# A nanobody against a Comamonadaceae lipoprotein

A phenylalanine sits beside a lysine in one of this target's loops, placing an oily ring next to a positive charge. The target is a predicted lipoprotein with a conserved Yx(FWY)xxD motif, from Comamonadaceae, and the sequence may be just one domain of it. All structures and binding changes here are a model's predictions, not experimental observations.

Target: MKIRLIPTLALSLLALASTFSQADMAVKGSAGLMVNSTGMTVYTFDKDVAGSGKSTCNGPCLTLWPAVMATADAKPQGDLSIVTRDDGGKQWAYKGKPLYLYSADGKPGDKMGDNFKDVWHVIKF

Starting nanobody: QVQLVESGGGLVQAGGSLRLSCAASRRGVTIFAMAWFRQAPGKEREFVAKIILKGGRTTYGDSVKGRFTISRDKGKNTVYLQMDSLKPEDTAVYYCAAIGLSDDDIDFNYPMYWGQGTQVTVSS

In silico complex, binder last:
């Protein structure tokens, strides 16, 4: 009786590489503008002093210019830093300037807040 | 200067509907958002709904989601609050508010302007 050695088929499970074509950052570049994770344009406010650690758009200002919020465990990376708002919330900043959205922007690519009263600006690169 | 005039308040039975209106007039101020707040006796003023005038985006307080709808006339400074499925706990004075900026403002504090209020009473 010949003993047949059955070769063990190594099942190479090709790990489906999780190639999520998502940005891995809360704030990113898109088409020459800085945007948030959903592609909405972000803005700086000239009354905010870069690197001061303070956001001066508070209260009703946030109704029009919502803060780009960071999670409690977010950490600075590169030119992105975190400012603690007066209400304790964490806000992303770029090169020391706190970041905002504009409530009248309806879709990715809108930049209707650019140069609003000459003190609100998109970020170009 | 901003003047806000509410109308459409009154008495309604529970389960009924009511529509509030707020007409805004302004001089030297641009209005960017309008809102409804309410205050029941012995309670703090409560946010109800807001609308961003450019683009029409709306936000609601948790206690009114799915029952109330804020809207506006395009091209007019008039907003509405459609109140459906009314409950006795909706009884309050309803205030229209506006968030604006003086045309010559340099501080960007976005003051709020308030109407005088309209009474809504929901009976059992």
């Amino acid at each position: 009786m010949k003993i047949r050695l059955i070769p063990t088929l190594a099942l190479s499970l090709l790990a489906l590489a999780s190639t999520f074509s998502q940005a891995d950052m809360a704030v990113k570049g898109s088409a020459g503008l800085m945007v948030n994770s959903t592609g909405m344009t972000v803005y700086t406010f000239d009354k905010d002093v870069a690197g001061s650690g303070k956001s001066t758009c508070n209260g009703p200002c946030l109704t029009l210019w919502p803060a780009v919020m960071a999670t409690a465990d977010a950490k600075p990376q590169g030119d992105l830093s975190i400012v603690t708002r007066d209400d304790g919330g964490k806000q992303w900043a770029y090169k020391g300037k706190p970041l905002y959205l504009y409530s009248a922007d309806g879709k990715p690519g809108d930049k209707m807040g650019d140069n609003f009263k000459d003190v609100w600006h998109v970020i170009k690169f | 200067q901003v003047q806000l005039v509410e109308s459409g308040g009154g008495l309604v039975q529970a389960g009924g509907s009511l529509r509030l209106s707020c007409a805004a007039s302004r001089r030297g101020v641009t209005i960017f958002a309008m809102a409804w707040f309410r205050q029941a006796p012995g309670k703090e003023r409560e946010f109800v709904a807001k609308i961003i005038l450019k683009g029409g985006r709306t936000t609601y307080g948790d206690s009114v989601k799915g029952r109330f709808t804020i809207s506006r006339d395009k091209g007019k400074n008039t907003v509405y609050l459609q109140m459906d499925s009314l409950k006795p706990e909706d009884t309050a004075v309803y205030y229209c508010a506006a968030i604006g900026l003086s045309d010559d403002d340099i501080d960007f504090n976005y003051p709020m302007y308030w109407g005088q209020g309209t009474q809504v009473t929901v009976s059992s």

Residues are numbered sequentially along each chain, without an antibody scheme. That phenylalanine and lysine are the target's Phe116 and Lys117, and the site also includes a helical stretch from Pro60 to Leu64. Every mutation was made in the nanobody and compared with the template, meaning the best design so far. The residues it contacted belong to the target.

1. Phe108 to Asp, in CDR3, was strongly disfavored by the calculation. The ring had packed against Phe45, Lys47, Lys117 and Val119, whereas the mutant had no reliable pose. A carboxylate probably could not replace that nonpolar surface, even with lysines nearby.

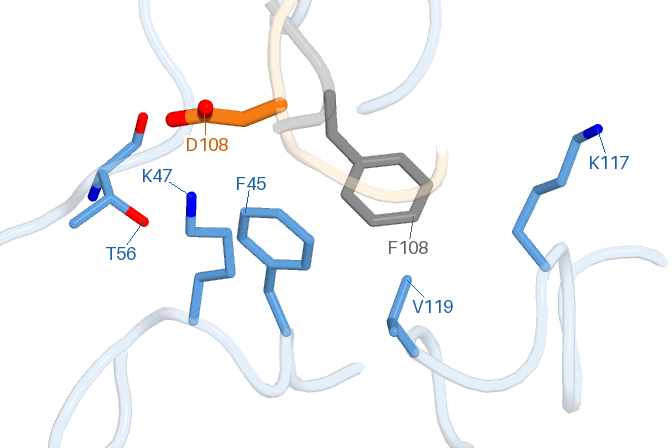
Phe108 to Asp near Phe45, Lys47, Lys117 and Val119, with the old side chain gray, the new one orange and target residues blue. Throughout, dashed lines are the polar contacts of just the one model drawn; the description keeps to bonds found in a majority of the models.

2. Tyr110 to Gly, also in CDR3, came out behind in the prediction. Tyrosine had rested on Pro60, Cys61 and Leu64 and hydrogen-bonded to Trp65. The model could not place the mutant confidently, plausibly because glycine removed the packing and loosened the loop.

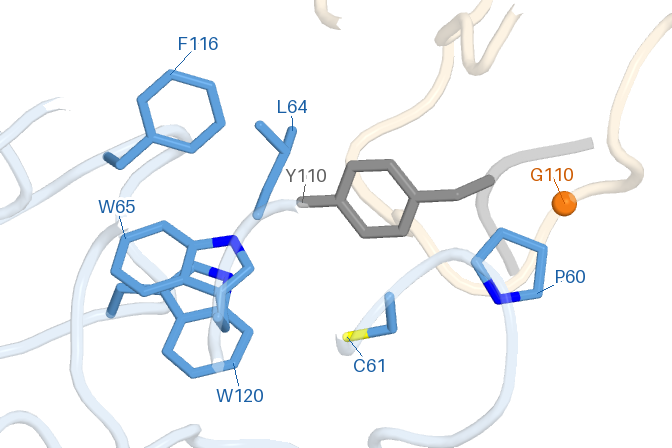
Tyr110 to Gly near Pro60, Cys61, Leu64 and Trp65.

3. Phe32 to Trp in CDR1, with Ile106 to Val in CDR3, was computed to be unfavorable. Phe32 had lain against Leu64 and Phe116, while Ile106 only grazed Lys47. No dependable pose emerged. The larger ring may have been crowded, but the mutations were not tested separately.

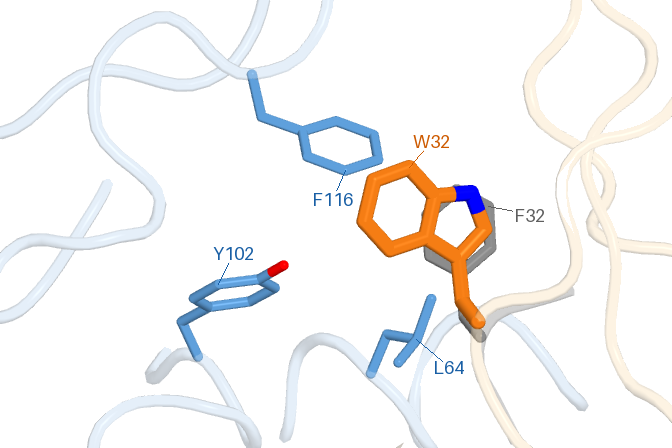
Phe32 to Trp near Leu64, Tyr102 and Phe116.

4. Tyr110 to Asn had a strongly negative predicted effect. The complex was again too uncertain to read. Asparagine can form hydrogen bonds, but like glycine it lacks the ring that had covered Pro60, Cys61 and Leu64.

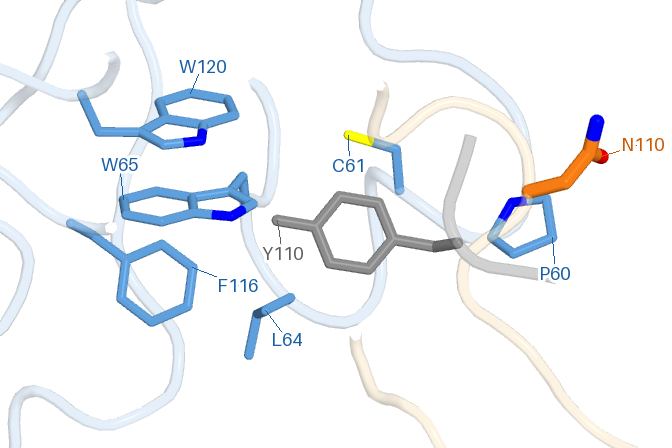
Tyr110 to Asn near Pro60, Cys61, Leu64 and Trp65.

5. Phe32 to Asp, with Ile106 to Thr, was predicted to be beneficial. Asp32 kept the contact with Leu64 and gave up Phe116. Residue 106 went from brushing Lys47 to bonding with it through the nanobody's backbone. Polar residues may suit these spots in a lysine-bearing site, though either mutation could have supplied the gain. This design became the template.

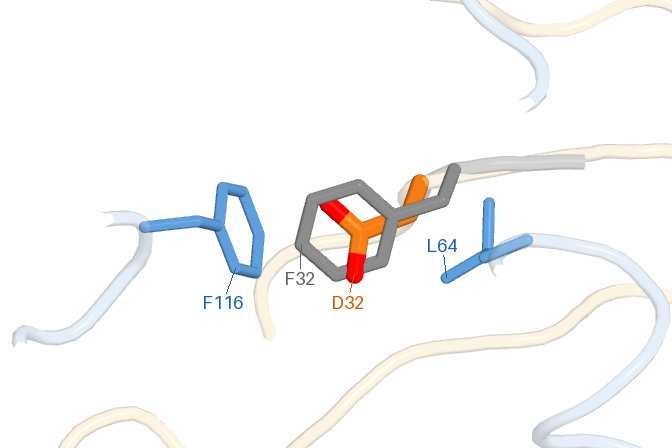
Phe32 to Asp near Leu64 and Phe116.

6. Asp32 to Phe, with Thr106 to Pro, came out far behind in the prediction. Without a trustworthy pose, the fate of the Leu64 contact and the Lys47 hydrogen bond was unclear. Phe32 had been tolerated in the starting design, which casts suspicion on proline, a residue that restricts the backbone and lacks an amide hydrogen.

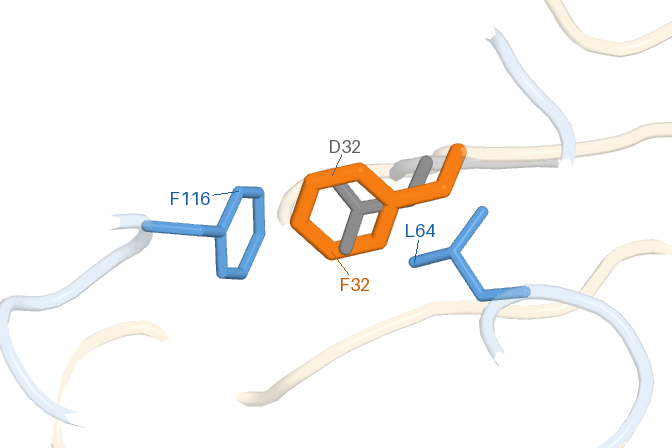
Asp32 to Phe near Leu64 and Phe116.

7. Asp32 to Val, with Leu101 to Ile in CDR3, was computed to be highly unfavorable. Valine still packed on Leu64, but residue 101 moved from Lys117 to Phe116, and Thr106 lost its bond to Lys47. New packing by Lys50 on Thr63 and Tyr110 on Trp65 apparently did not compensate. Either the lost charge or the altered branching could have been responsible.

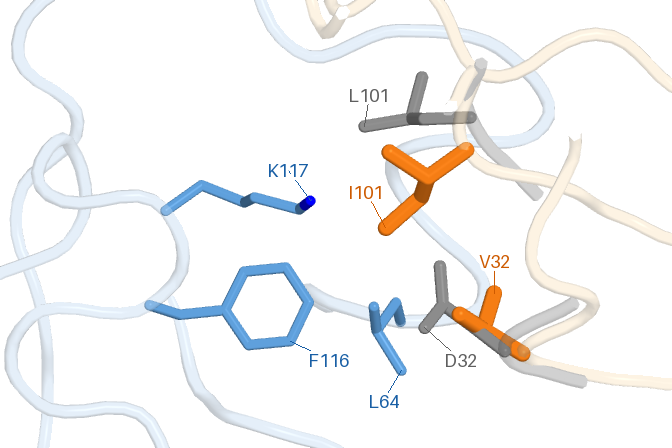
Asp32 to Val and Leu101 to Ile near Leu64, Phe116 and Lys117.

8. Ile99 to Val, with Pro111 to Lys, both in CDR3, was favored by the calculation. The smaller valine retained Pro60 and Thr63, and Lys111 just reached Pro60, where proline had made no lasting contact. Elsewhere, Asp32 gained a salt bridge to Lys117, and Lys54 settled against Phe116. The pair may have let the nanobody seat itself better, and both mutations entered the template.

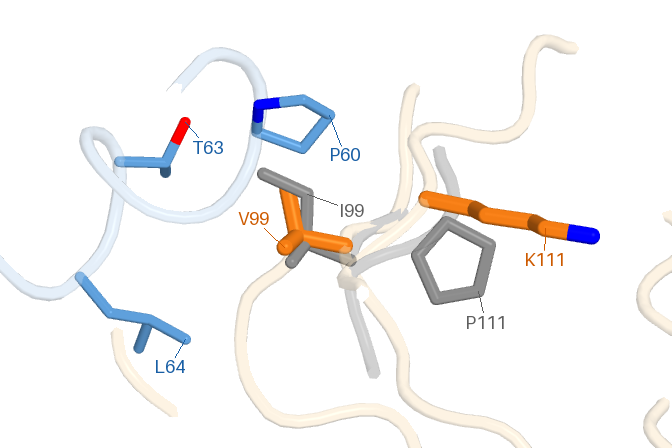
Ile99 to Val and Pro111 to Lys near Pro60, Thr63 and Leu64.

9. Ala33 to Ile, in CDR1, was predicted to be deleterious. Isoleucine packed on Thr63 and Leu64, which alanine had only skimmed. However, the Asp32 salt bridge disappeared, as did the packing of Ile52 on Leu64 and Lys54 on Phe116. The extra bulk probably pushed its neighbors out of position.

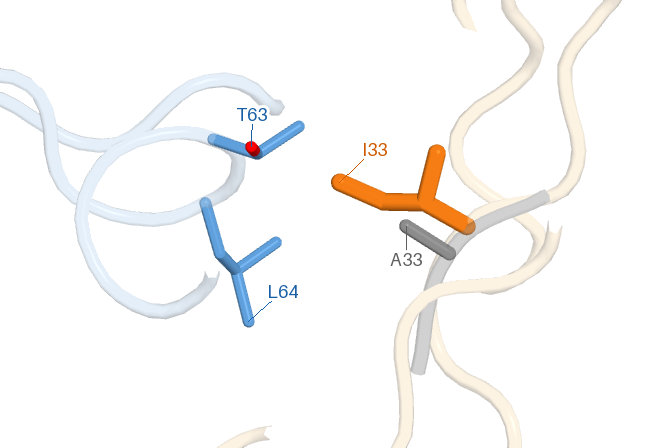
Ala33 to Ile near Thr63 and Leu64.

10. Arg57 to Leu in CDR2, with Asp107 to Asn in CDR3, had a negative predicted effect. Arginine had hydrogen-bonded to the backbone of Ser103 and Asp105 while lying along Ala104, Asp105 and Gly106. Leucine, whose side chain cannot form such bonds, kept only Ala104 and Gly106. Residue 107 lost its faint touch on Lys47, and the Asp32 salt bridge also went. Arginine's removal is a plausible cause, but was not isolated.

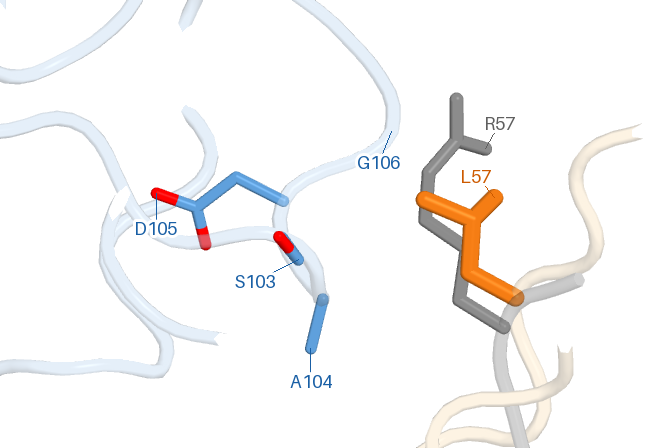
Arg57 to Leu near Ser103, Ala104, Asp105 and Gly106.

11. Ala33 to Asn, with Phe108 to Glu, was heavily disfavored by the calculation. Alanine had sat lightly against Thr63 and Leu64, and Phe108 on the patch around Phe45 and Val119. The mutant could not be positioned with confidence. An acid at 108 echoed the first design, though enlarging residue 33 may also have hurt.

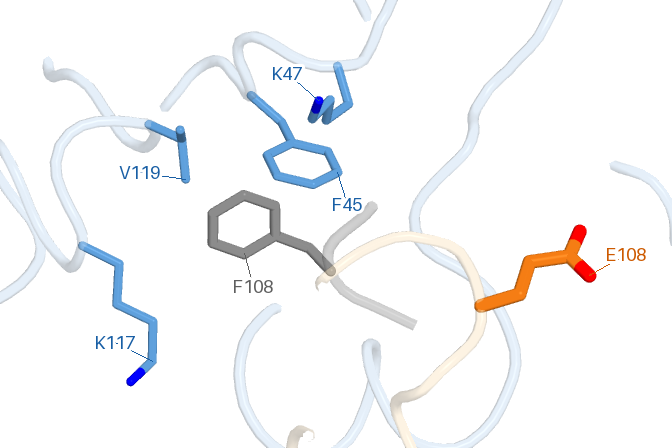
Phe108 to Glu, with the variant laid onto the earlier design's pose, near Phe45, Lys47, Lys117 and Val119.

12. Thr106 to Tyr was predicted to be roughly neutral. The hydrogen bond to Lys47 survived, and because it came from the backbone, side-chain size presumably mattered little. The template kept threonine.

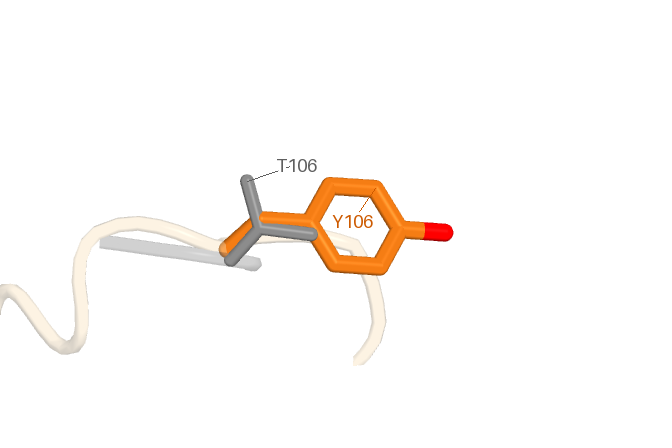
Thr106 to Tyr, with no target residue close enough to be drawn.

13. Phe108 to Trp, with Tyr110 to Val, was computed to be very unfavorable. Tryptophan held Phe45, Lys117 and Val119 but lost Lys47, while valine held Pro60 and Cys61 but lost Leu64. Val99 picked up Leu64 and Asp107 made a backbone bond to Lys47, yet the Asp32 salt bridge, Ile52's contact with Leu64 and Lys54's with Phe116 all vanished. Staying hydrophobic seemed insufficient when both shapes changed.

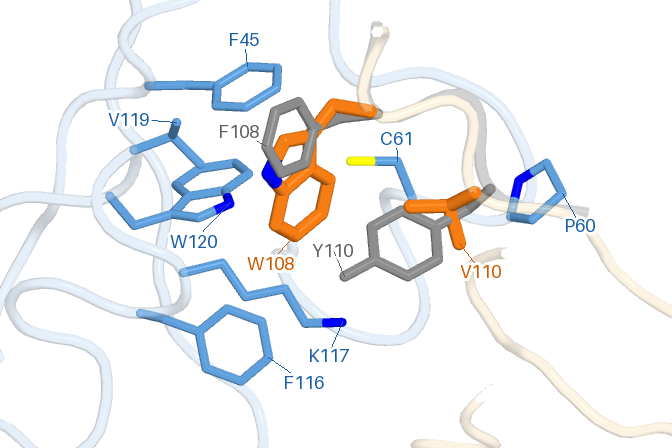
Phe108 to Trp and Tyr110 to Val near Phe45, Pro60, Cys61, Lys117 and Val119.

14. Lys54 to Asn, in CDR2, came out ahead in the prediction. Asparagine preserved the packing on Phe116 and added a hydrogen bond to Tyr102. Its short amide probably suited the tyrosine's hydroxyl better than a long, flexible lysine did. This design became the template.

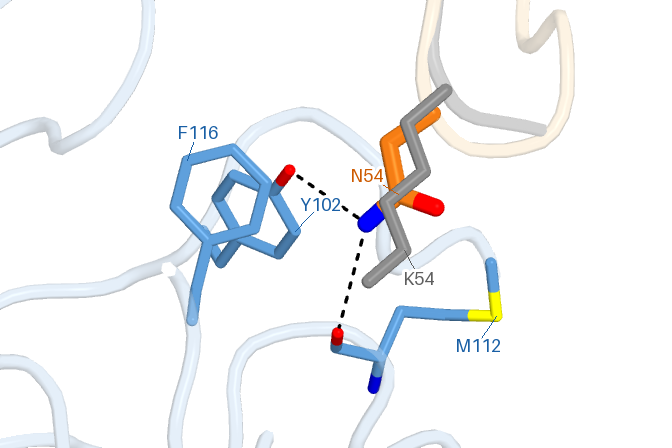
Lys54 to Asn near Tyr102, Met112 and Phe116.

15. Val99 to Thr, with Phe108 to Val, was predicted to be strongly deleterious. Threonine kept Thr63 but lost Pro60, and Thr106 lost its bond to Lys47, although Tyr110 gained packing and a hydrogen bond with Trp65. Val108 touched the same residues as phenylalanine, so the contacts only partly explain the drop. Less nonpolar surface at either position may have contributed.

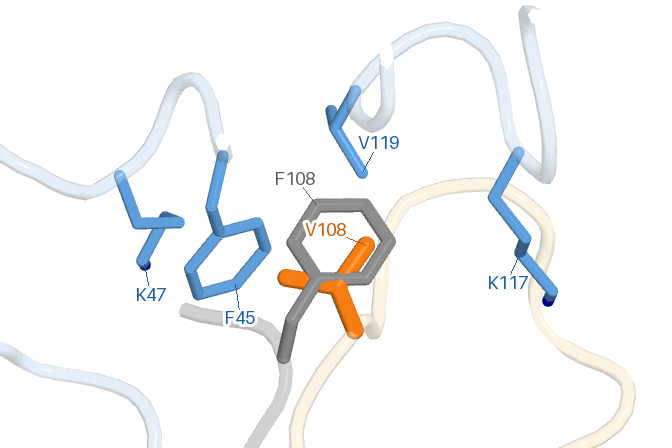
Phe108 to Val near Phe45, Lys47, Lys117 and Val119.

16. Asn54 to Val was disfavored by the calculation. Valine lost the Tyr102 hydrogen bond and merely brushed Tyr102, Ala104, Met112 and Phe116, while Arg57 stopped packing on Asp105. This supported the idea that the amide mattered, beyond simply being shorter than lysine.

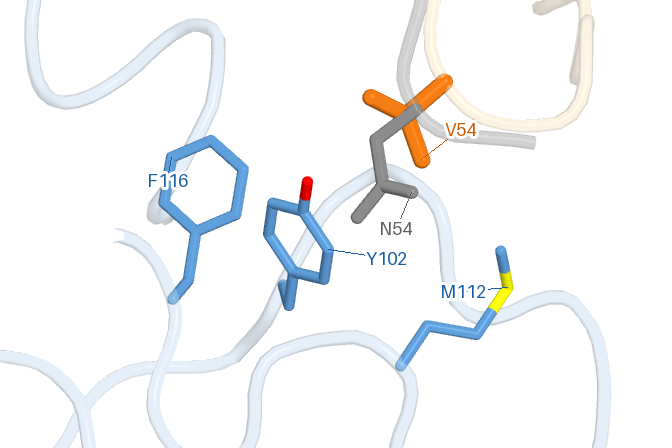
Asn54 to Val near Tyr102, Met112 and Phe116.

Design 14 was the best overall, carrying Asp32, Asn54, Val99, Thr106 and Lys111. It came out far ahead of the starting nanobody in the prediction, with a confidently modelled interface.

Final nanobody: QVQLVESGGGLVQAGGSLRLSCAASRRGVTIDAMAWFRQAPGKEREFVAKIILNGGRTTYGDSVKGRFTISRDKGKNTVYLQMDSLKPEDTAVYYCAAVGLSDDDTDFNYKMYWGQGTQVTVSS

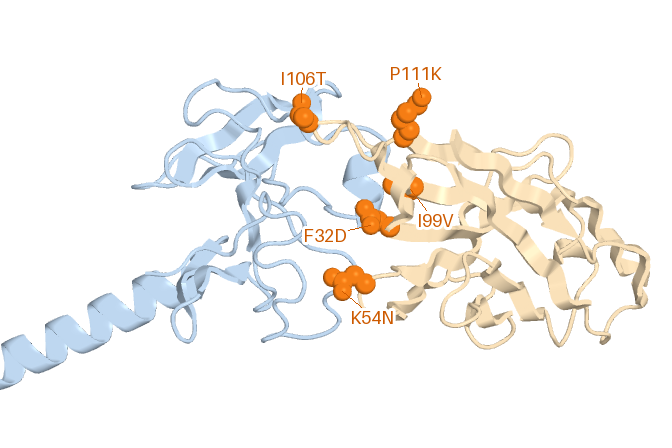
The final complex, with the target pale blue, the nanobody pale orange and side chains that differ from the start as orange spheres.

The predictions favor a binder with two aromatic anchors in CDR3: Phe108 on the target's Phe45, Lys47, Lys117 and Val119, and Tyr110 on its Pro60, Cys61 and Leu64. Every design that replaced either fell behind. Nonpolar support comes from the nanobody's Val99 and Met112 on Pro60, Ile52 on Leu64, and Leu101 on Lys117.

Around that core, the calculation favors specific polar partners: Asp32 for the target's Lys117, Asn54 for Tyr102, Arg57 for the Ser103 backbone and Lys50 for the Thr63 backbone. Position 106 accepted threonine or tyrosine, with its backbone bonding to Lys47. The predictions argue against an acid at 108, a small side chain at 110, bulk at 33 and valine at 54. Proline at 106 and leucine at 57 also look risky, though each was tested only alongside another mutation.